A nanobody against a DUF1499 domain-containing protein

The starting design is a nanobody of 117 residues, seated against a patch made mostly of loops on a DUF1499 domain-containing protein from Gammaproteobacteria. None of these binders has been made or tested; structures and binding effects alike are computed.

The target sequence: MGILAGRRPKYLGARDGKLAPCSWKPNCVSSQSEGRHFIKPMQFNYEPSVAWAKLKAILGSMPGVNIVANDGFYLHAECSSSVLGFVDDLELLLIPEEKICHIRSAARLGLSDLGVNRKRANFIRQRFDQ

The starting nanobody: EVQLVESGGGLVQPGRSLTLSCAASGFTVSTYAMGWYRQAPGKQRELVAAIIGTDPFYADSVKGRFTISRDNAKNSIYLQMNSLRPEDTALYYCAAENPFAYGLYYWGQGTQVTVSS

Predicted complex (target, then binder):
């Protein structure tokens, strides 16, 4: 892993139906945040296991995305750039009784992500809604 | 058409300074992740410095000696190299990576830096 990968944050994961909050930095988006960090969650009205499988298939089609934890309806993927080696952390948390999948996508290093985490999250939701 | 053109390399004595330039065309440097790599003979290419937005990043071997910067008006990035050492001798490459399109990246042809004791 290159010098720009950073260290895997210890605060990742789901606790009581919640993903970690975003910091003040403009390099994090989350469906459980407010304001500038907010993005819409994935919503569905069919079987949660079918929604989960669809989400995993979408991630499997995305180059540079590597699922590193997959436990029940929670997953963590590392999203790497192809040359410089920056790593973002993508998390999905599906809440079956609410038929919602929450998403968090955040850079490990720096202040700015050039909008990459928002674009990634929107791409996943758009593919999911098709 | 995208191009990255490096300049400013040369032969210098240890302890001296050089400034490398990388002029970009075909895209705006502020919207890409930009970096400097170097490759010494018989060694693998290694990242020296990168800039994303306003955030600079450096390899441990050059921290405190090298500074990456960007000039949006000239659509260029620079590498100020101070306190040069013989082990900094390498071919230096400019690189650009599109943050939104995985696998879309560009390399320059390189500029030689030689530090001779």
């Amino acid at each position: 892993m290159g010098i720009l990968a950073g260290r895997r944050p210890k605060y990742l994961g789901a606790r009581d139906g919640k993903l970690a909050p975003c910091s003040w930095k403009p390099n994090c988006v989350s469906s459980q945040s407010e304001g500038r960090h907010f993005i819409k969650p994935m919503q569905f009205n069919y079987e949660p296991s079918v929604a989960w499988a669809k989400l995993k298939a979408i991630l499997g089609s995305m180059p540079g995305v590597n699922i590193v934890a997959n436990d029940g309806f929670y997953l963590h993927a590392e999203c790497s750039s192809s040359v410089l080696g920056f790593v973002d952390d993508l998390e999905l948390l599906l809440i079956p009784e609410e038929k919602i999948c929450h998403i968090r996508s955040a850079a490990r290093l720096g202040l700015s992500d050039l909008g990459v985490n928002r674009k990634r999250a929107n791409f996943i939701r758009q593919r999911f809604d098709q | 058409e995208v191009q990255l053109v490096e300049s400013g390399g040369g032969l210098v004595q240890p302890g001296r300074s050089l400034t490398l330039s990388c002029a970009a065309s075909g895209f705006t440097v502020s919207t890409y992740a930009m970096g400097w790599y170097r490759q010494a003979p018989g060694k693998q290419r290694e990242l020296v410095a990168a800039i994303i937005g306003t955030d600079p990043f450096y390899a441990d071997s050059v921290k405190g000696r090298f500074t990456i910067s960007r000039d949006n008006a000239k659509n260029s990035i620079y590498l100020q190299m101070n306190s040069l050492r013989p082990e900094d001798t390498a071919l230096y490459y400019c690189a650009a990576e599109n943050p939104f399109a995985y696998g879309l990246y560009y390399w320059g042809q390189g500029t030689q830096v030689t530090v001779s004791s």

Numbering runs sequentially along each chain and follows no antibody scheme. The nanobody's CDR3 meets the target stretch from S81 to L84, where binder E97 hydrogen bonds to serine side chains and to backbone. Binder Y37, Y105 and W107 gather around target V83. In CDR2, I52 and F57 lie against target F86, and D55 bonds to the backbone of target L111 and S112. Each design is compared with the template, meaning the best design so far, which at first is the starting nanobody.

1. We begin in CDR3 with E97D. The glutamate hydrogen bonds to the side chains of target S81 and S82 and to the backbone from S82 to L84. The edit is predicted to stabilize the complex, and it enters the template. Aspartate keeps these bonds except the one to the S82 side chain and adds contact with target L84, while binder A33 and A50 now meet target F86. The shorter acid may draw the surfaces closer.

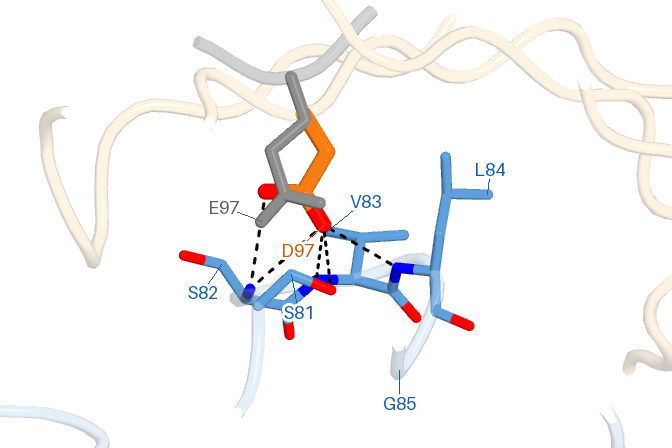
E97D beside target S81 to G85, with the old side chain gray, the new one orange and target residues blue. Dashes in these pictures mark polar contacts in a single prediction; a bond that most other predictions lack is treated as absent in the text.

2. Next comes I52N + Y58I + D97Y. In CDR2, I52 rests on target F86 and L114, and Y58 grazes target I3; D97 holds the S81 to L84 loop. The predicted loss is large, and the template stays. The calculation finds no reliable placement for this nanobody. A bulky ring replacing the acid and a polar amide replacing isoleucine are both plausible causes, which this design cannot separate.

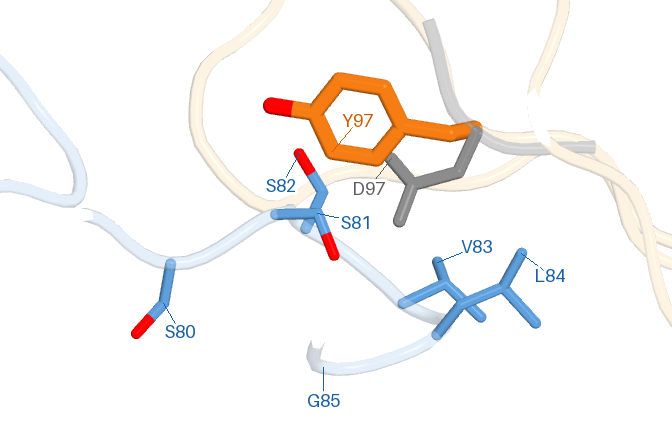
D97Y, overlaid on the earlier design's pose, with target S80 to G85.

3. Y32R changes a CDR1 tyrosine that only brushes target L114. The calculation strongly disfavors it. No trustworthy pose emerges, and so faint an original contact does not explain why. Perhaps the ring supports the binder's own loops, or a positive charge is unwelcome here.

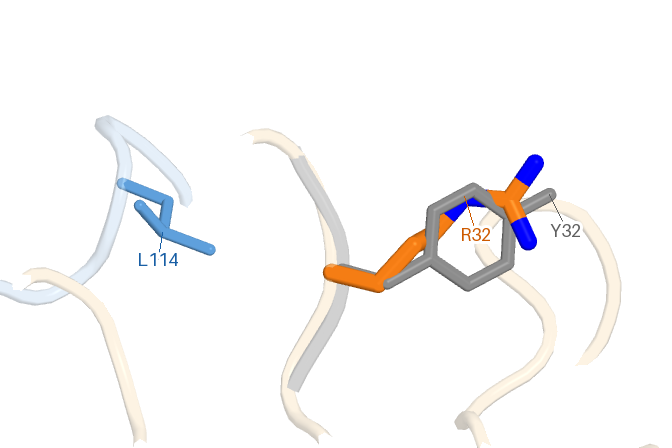
Y32R, placed on the earlier design's pose, near target L114.

4. A59S adds a hydroxyl to a CDR2 residue just within reach of target I3. Predicted affinity is essentially unchanged, so the template keeps alanine. Serine touches I3 just as lightly, and binder A50 loses its contact with target F86. Position 59 seems too peripheral for this small change to matter.

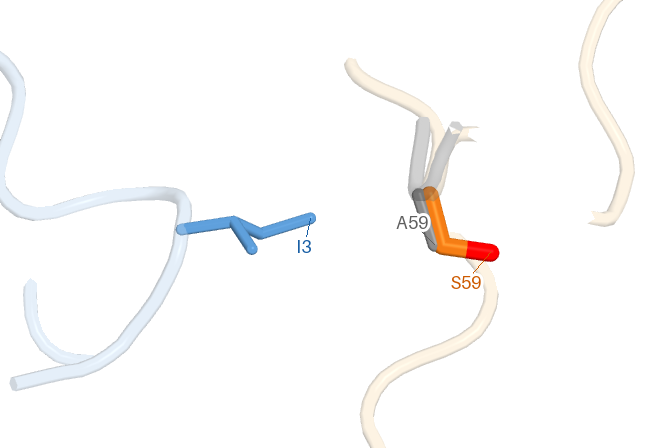
A59S next to target I3.

5. With A33M, we lengthen a CDR1 side chain that sits against target F86. The result is a predicted gain, and the template now carries A33M + E97D. Methionine keeps the F86 contact and extends to target S81. Its flexible, nonpolar chain probably fills space that alanine leaves open in this setting.

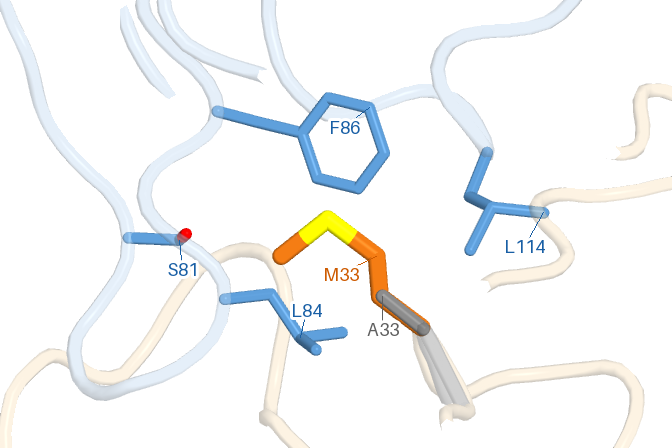
A33M among target S81, L84, F86 and L114.

6. Y102M replaces a CDR3 tyrosine spread across target P63, G64 and S80 to S82. Predicted affinity is lower, and the edit is dropped. Methionine retains only a glancing touch on P63, and binder D55 no longer lies against target L111. The lost contact area, with nothing gained in exchange, is a likely cause.

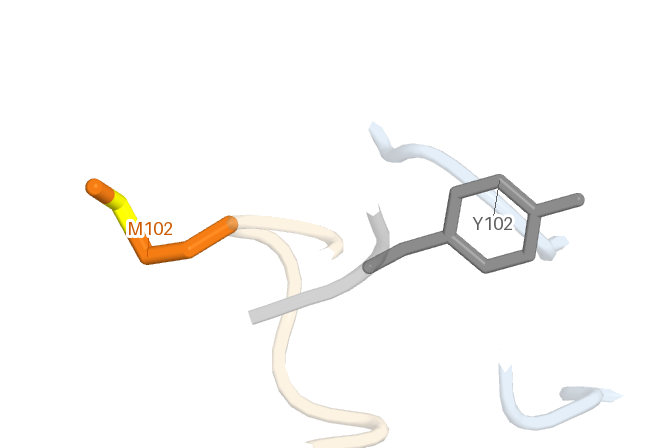
Y102M, with the old binder overlaid on the new pose and no target residue near enough to draw.

7. Now consider M33A + D97E + F100G. M33 touches target S81 and F86, D97 bonds to the S81 to L84 loop, and F100 in CDR3 leans on K119 in a target helix. The predicted effect is strongly negative. A33 and G100 hardly reach the target, E97 keeps the loop's hydrogen bonds, and binder Y102 loses target G64, S81 and S82. This design undoes both earlier gains while removing a ring, so we cannot blame glycine alone.

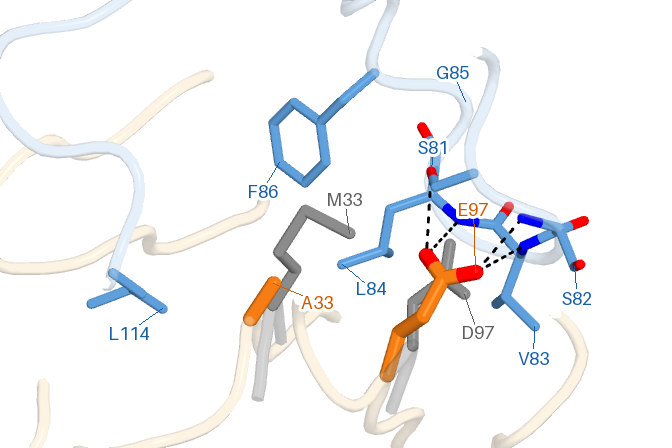
D97E and M33A with target S81 to F86 and L114.

8. In S30V + Y102Q + L104M, the broadly engaged Y102 changes along with two marginal residues: S30 in CDR1 skims target L114, and L104 in CDR3 skims target S82. The combination is disfavored by the calculation. V30 and M104 remain marginal. Glutamine touches target P63, G64 and S82, and hydrogen bonds to S82 and the backbone of S80. These bonds may not repay the cost of taking an amide out of water, though the other edits could contribute.

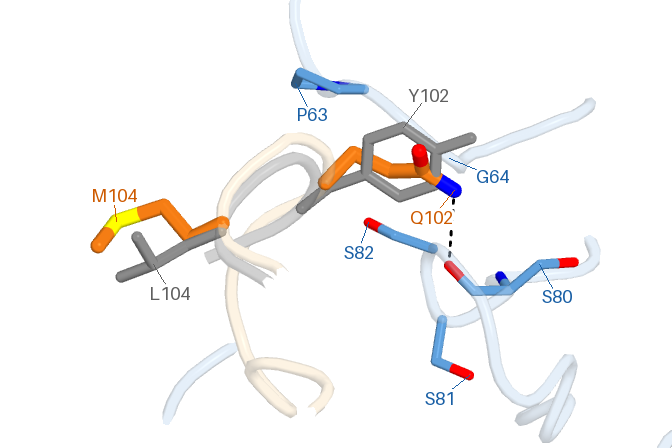
Y102Q and L104M with target P63, G64 and S80 to S82.

9. D97L swaps the acid bonded to target S81 and the S82 to L84 backbone for a nonpolar side chain of similar shape. It is predicted to destabilize the complex severely. There is no dependable pose to inspect, but this edit stands alone. Leucine's side chain cannot accept hydrogen bonds, so we can infer that the target loop needs a polar partner here.

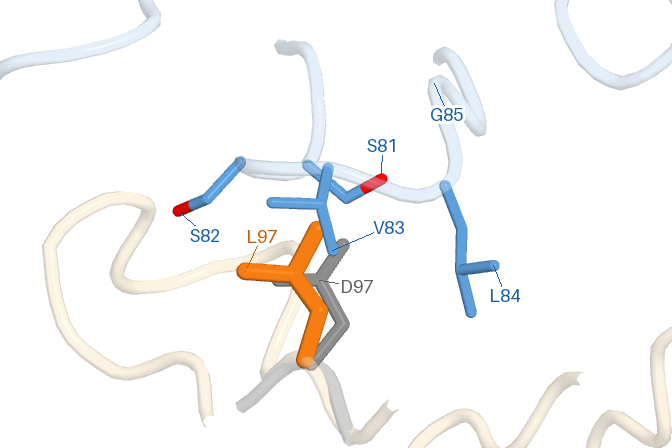
D97L, superimposed on the earlier design's pose, with target S81 to G85.

10. Take S30F + D97G + P99A. S30 lies at the fringe of target L114, D97 bonds to the serine-bearing loop, and P99 in CDR3 rests on target L114 and V116. Predicted affinity is far lower. The binding arrangement is uncertain. Losing the acid could be enough, judging by design 9, although the added ring and the loss of proline's rigidity may also matter.

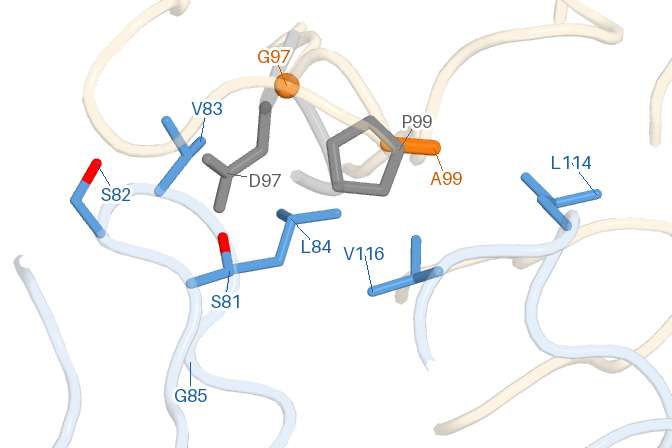
D97G and P99A with target S81 to G85, L114 and V116.

11. The edits here are M33A + A95L + D97E. M33 contacts target S81 and F86, D97 engages S81 to L84, and A95, at the base of CDR3, has no consistent target contact. The calculation favors this design, and it becomes the template. Leucine reaches target V83 and L84, E97 bonds to S81, S82 and the loop backbone, and A33 only grazes L84 and L114. Since the other two edits restore starting residues, A95L is the sole difference from the start and accounts for the predicted gain over it. Burying the target's nonpolar side chains is the likely reason.

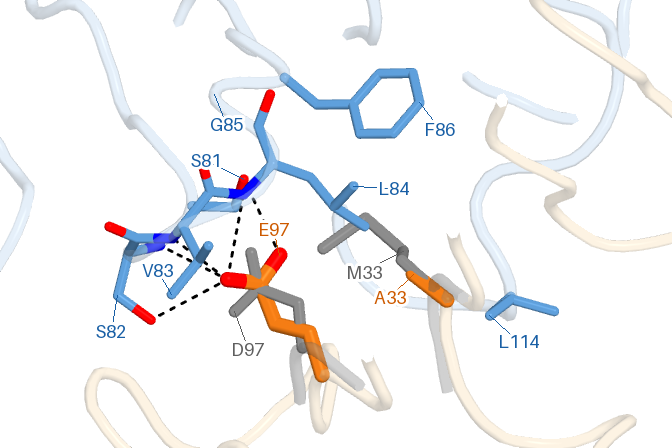
D97E and M33A alongside target S81 to F86 and L114.

12. We move to A33V + Y102Q + G103Q. A33 lightly touches target L84 and L114, Y102 covers P63, G64, S81 and S82, and its neighbor G103 bonds through its backbone to target S82. A large predicted loss follows. Valine meets target L84 and F86, Q102 touches S81 and bonds through its backbone to S82, and Q103 touches P63 and bonds to S82. However, binder D55 loses its bond to the S112 backbone, and E97 its bond to the S82 side chain. The new contacts may come at the expense of better ones.

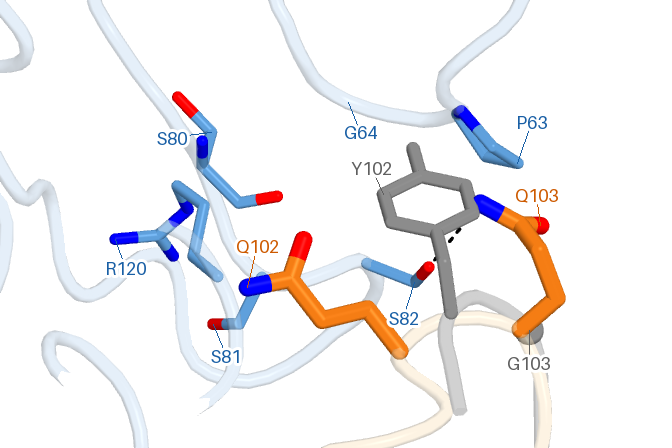
Y102Q and G103Q with target P63, G64, S80 to S82 and R120.

13. Y32F + L95E + Y102F removes two hydroxyls and introduces an acid. Y32 brushes target L114, L95 covers V83 and L84, and Y102 spans P63, G64, S81 and S82. This set is heavily disfavored by the calculation. Both phenylalanines keep the tyrosines' contacts, whereas E95 loses L84 and binder E97 loses its bond to target S81. Suspicion falls on a charge placed against nonpolar surface and near another acid, but L95E is not tested alone.

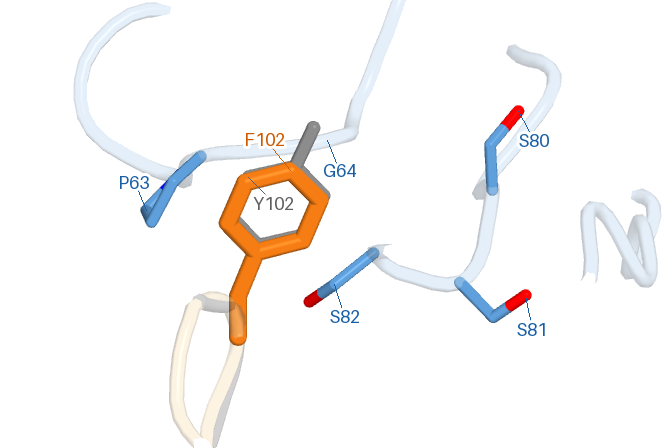
Y102F against target P63, G64 and S80 to S82.

14. V29I + F57L + F100G makes an edit in each CDR. V29 has no lasting target contact, F57 nestles among target L4, F86, L109 and G110, and F100 lies along G115, V116 and K119. Together they are predicted to destabilize the complex greatly. I29 stays clear of the target, L57 keeps only L4, G100 scarcely reaches V116 and K119, and binder E97 packs less closely with target L84. Removing two rings probably leaves too much surface uncovered.

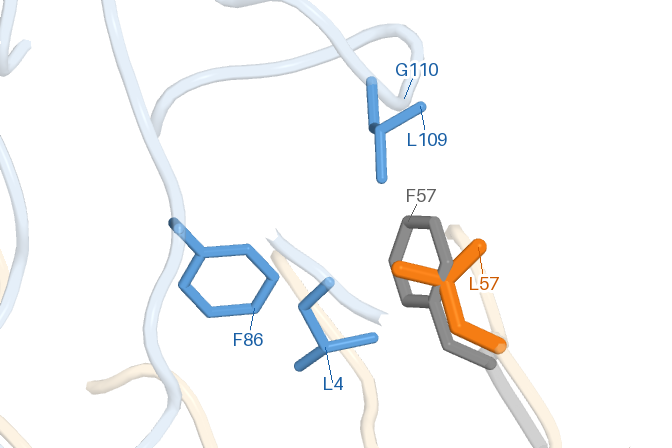
F57L with target L4, F86, L109 and G110.

15. F100L, on its own, exchanges the ring beside target G115, V116 and K119 for a branched chain. The predicted effect is about neutral, and the template retains phenylalanine. Leucine gives up G115 but still touches V116 and K119, and its backbone hydrogen bonds to K119. Aromaticity appears dispensable here when a sizable nonpolar group remains.

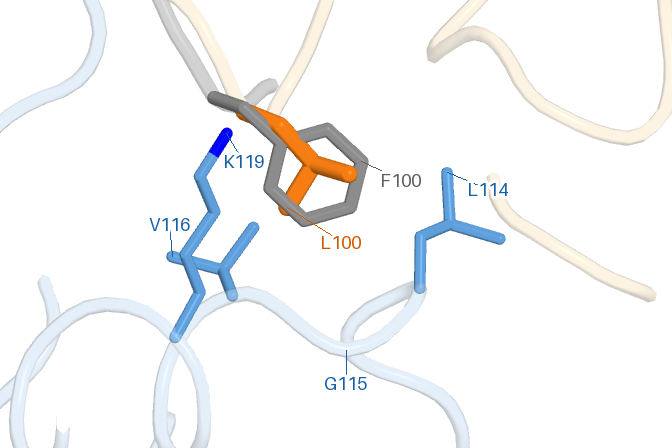
F100L beside target L114, G115, V116 and K119.

16. Staying in CDR3, we have L95A + P99L + A101G. L95 sits on target V83 and L84, P99 on L114 and V116, and A101 makes no regular contact. Predicted affinity falls sharply. A95 just grazes V83, L99 keeps only V116, and G101 stays out of contact. Binder E97 packs closer to target S82 but loses the bond to its side chain and its packing with L84, while Y102 loses target G64. Undoing A95L presumably costs something, and the other edits may loosen CDR3.

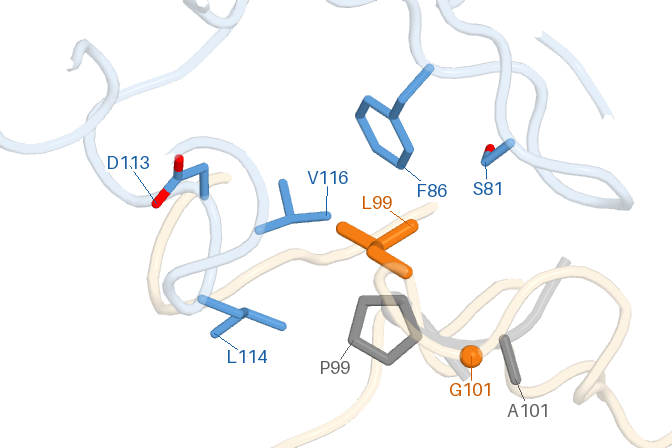
P99L and A101G with target S81, F86, D113, L114 and V116.

17. F57M puts a flexible side chain in place of the CDR2 ring that contacts target L4, F86, L109 and G110. The predicted effect is negative, so phenylalanine stays. Methionine still reaches L4, F86 and L109, but not G110. A broad ring probably fills this nonpolar patch better, which also fits the contacts leucine loses in design 14.

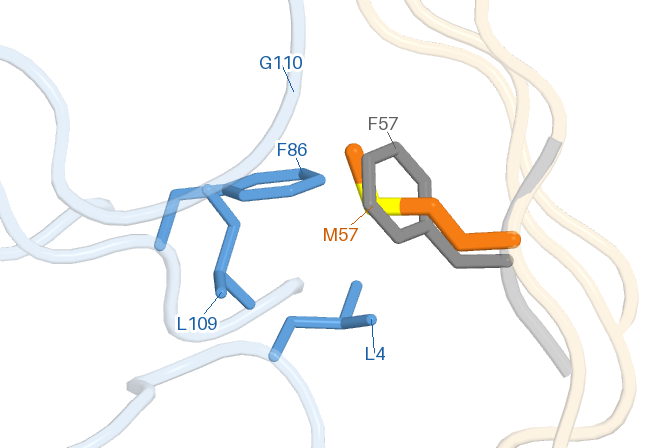
F57M among target L4, F86, L109 and G110.

18. In Y32W + I52L + Y102V, the outgoing Y32 skims target L114, I52 rests on F86 and L114, and Y102 covers P63, G64, S81 and S82. The calculation shows no clear preference, and the template stands. W32 and L52 keep their predecessors' contacts, while valine retains only P63. Binder E97 trades its bond to the side chain of target S82 for packing against it. The contacts do not explain why shrinking residue 102 is tolerated here; the other edits may compensate.

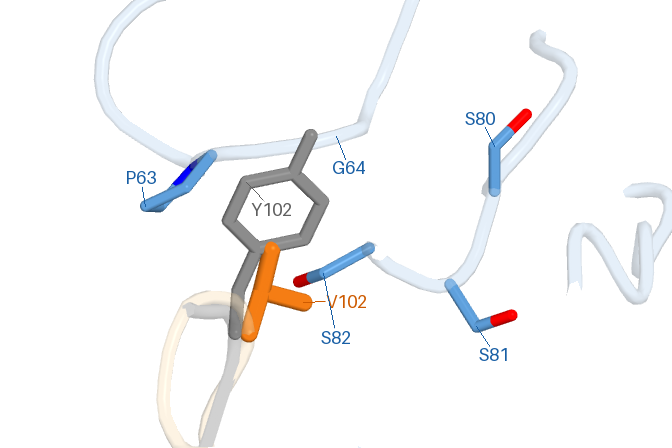
Y102V with target P63, G64 and S80 to S82.

The best design overall is design 11, the starting nanobody with A95L alone. Its predicted affinity is far higher than that of the start, and its interface is modelled with confidence.

Its sequence: EVQLVESGGGLVQPGRSLTLSCAASGFTVSTYAMGWYRQAPGKQRELVAAIIGTDPFYADSVKGRFTISRDNAKNSIYLQMNSLRPEDTALYYCLAENPFAYGLYYWGQGTQVTVSS

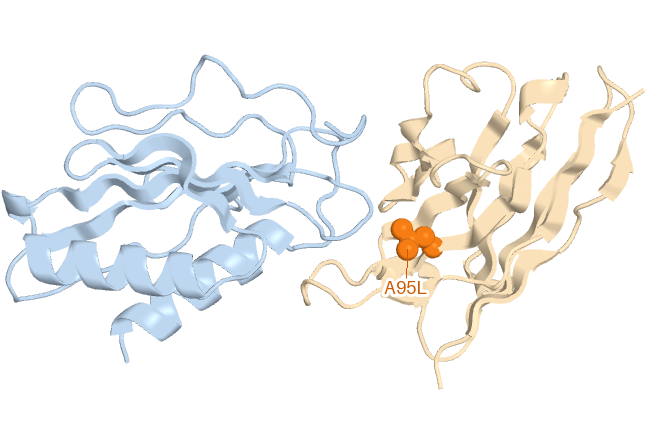
The whole final complex, with the target pale blue, the binder pale orange and the side chain that differs from the start as orange spheres.

So what does this target want from a binder? The predictions favor meeting its S81 to L84 loop with two kinds of chemistry. An acid at binder position 97, either glutamate or aspartate, hydrogen bonds to the loop, while leucine at 95 joins Y37, Y105 and W107 around target V83 and also covers L84. Methionine at 33 is favored alongside A95 and D97, but is untested with L95.

Around that center, the predictions favor phenylalanine at binder position 57 for the patch around target F86, and a sizable nonpolar residue, phenylalanine or leucine, at 100. Tyrosine at 102 is preferred to methionine, although valine is tolerated in one combination. The best design also keeps a nonpolar side chain at 52, the bonds from D55 to the target backbone, and P99 and G103, none of which is probed alone.

The clearest things to avoid, by these calculations, are losing the acid at 97 and placing arginine at 32. A charge at 95, glycine at 100 and glutamine at 102 appear only in disfavored combinations, so they call for caution, though their individual costs are unknown.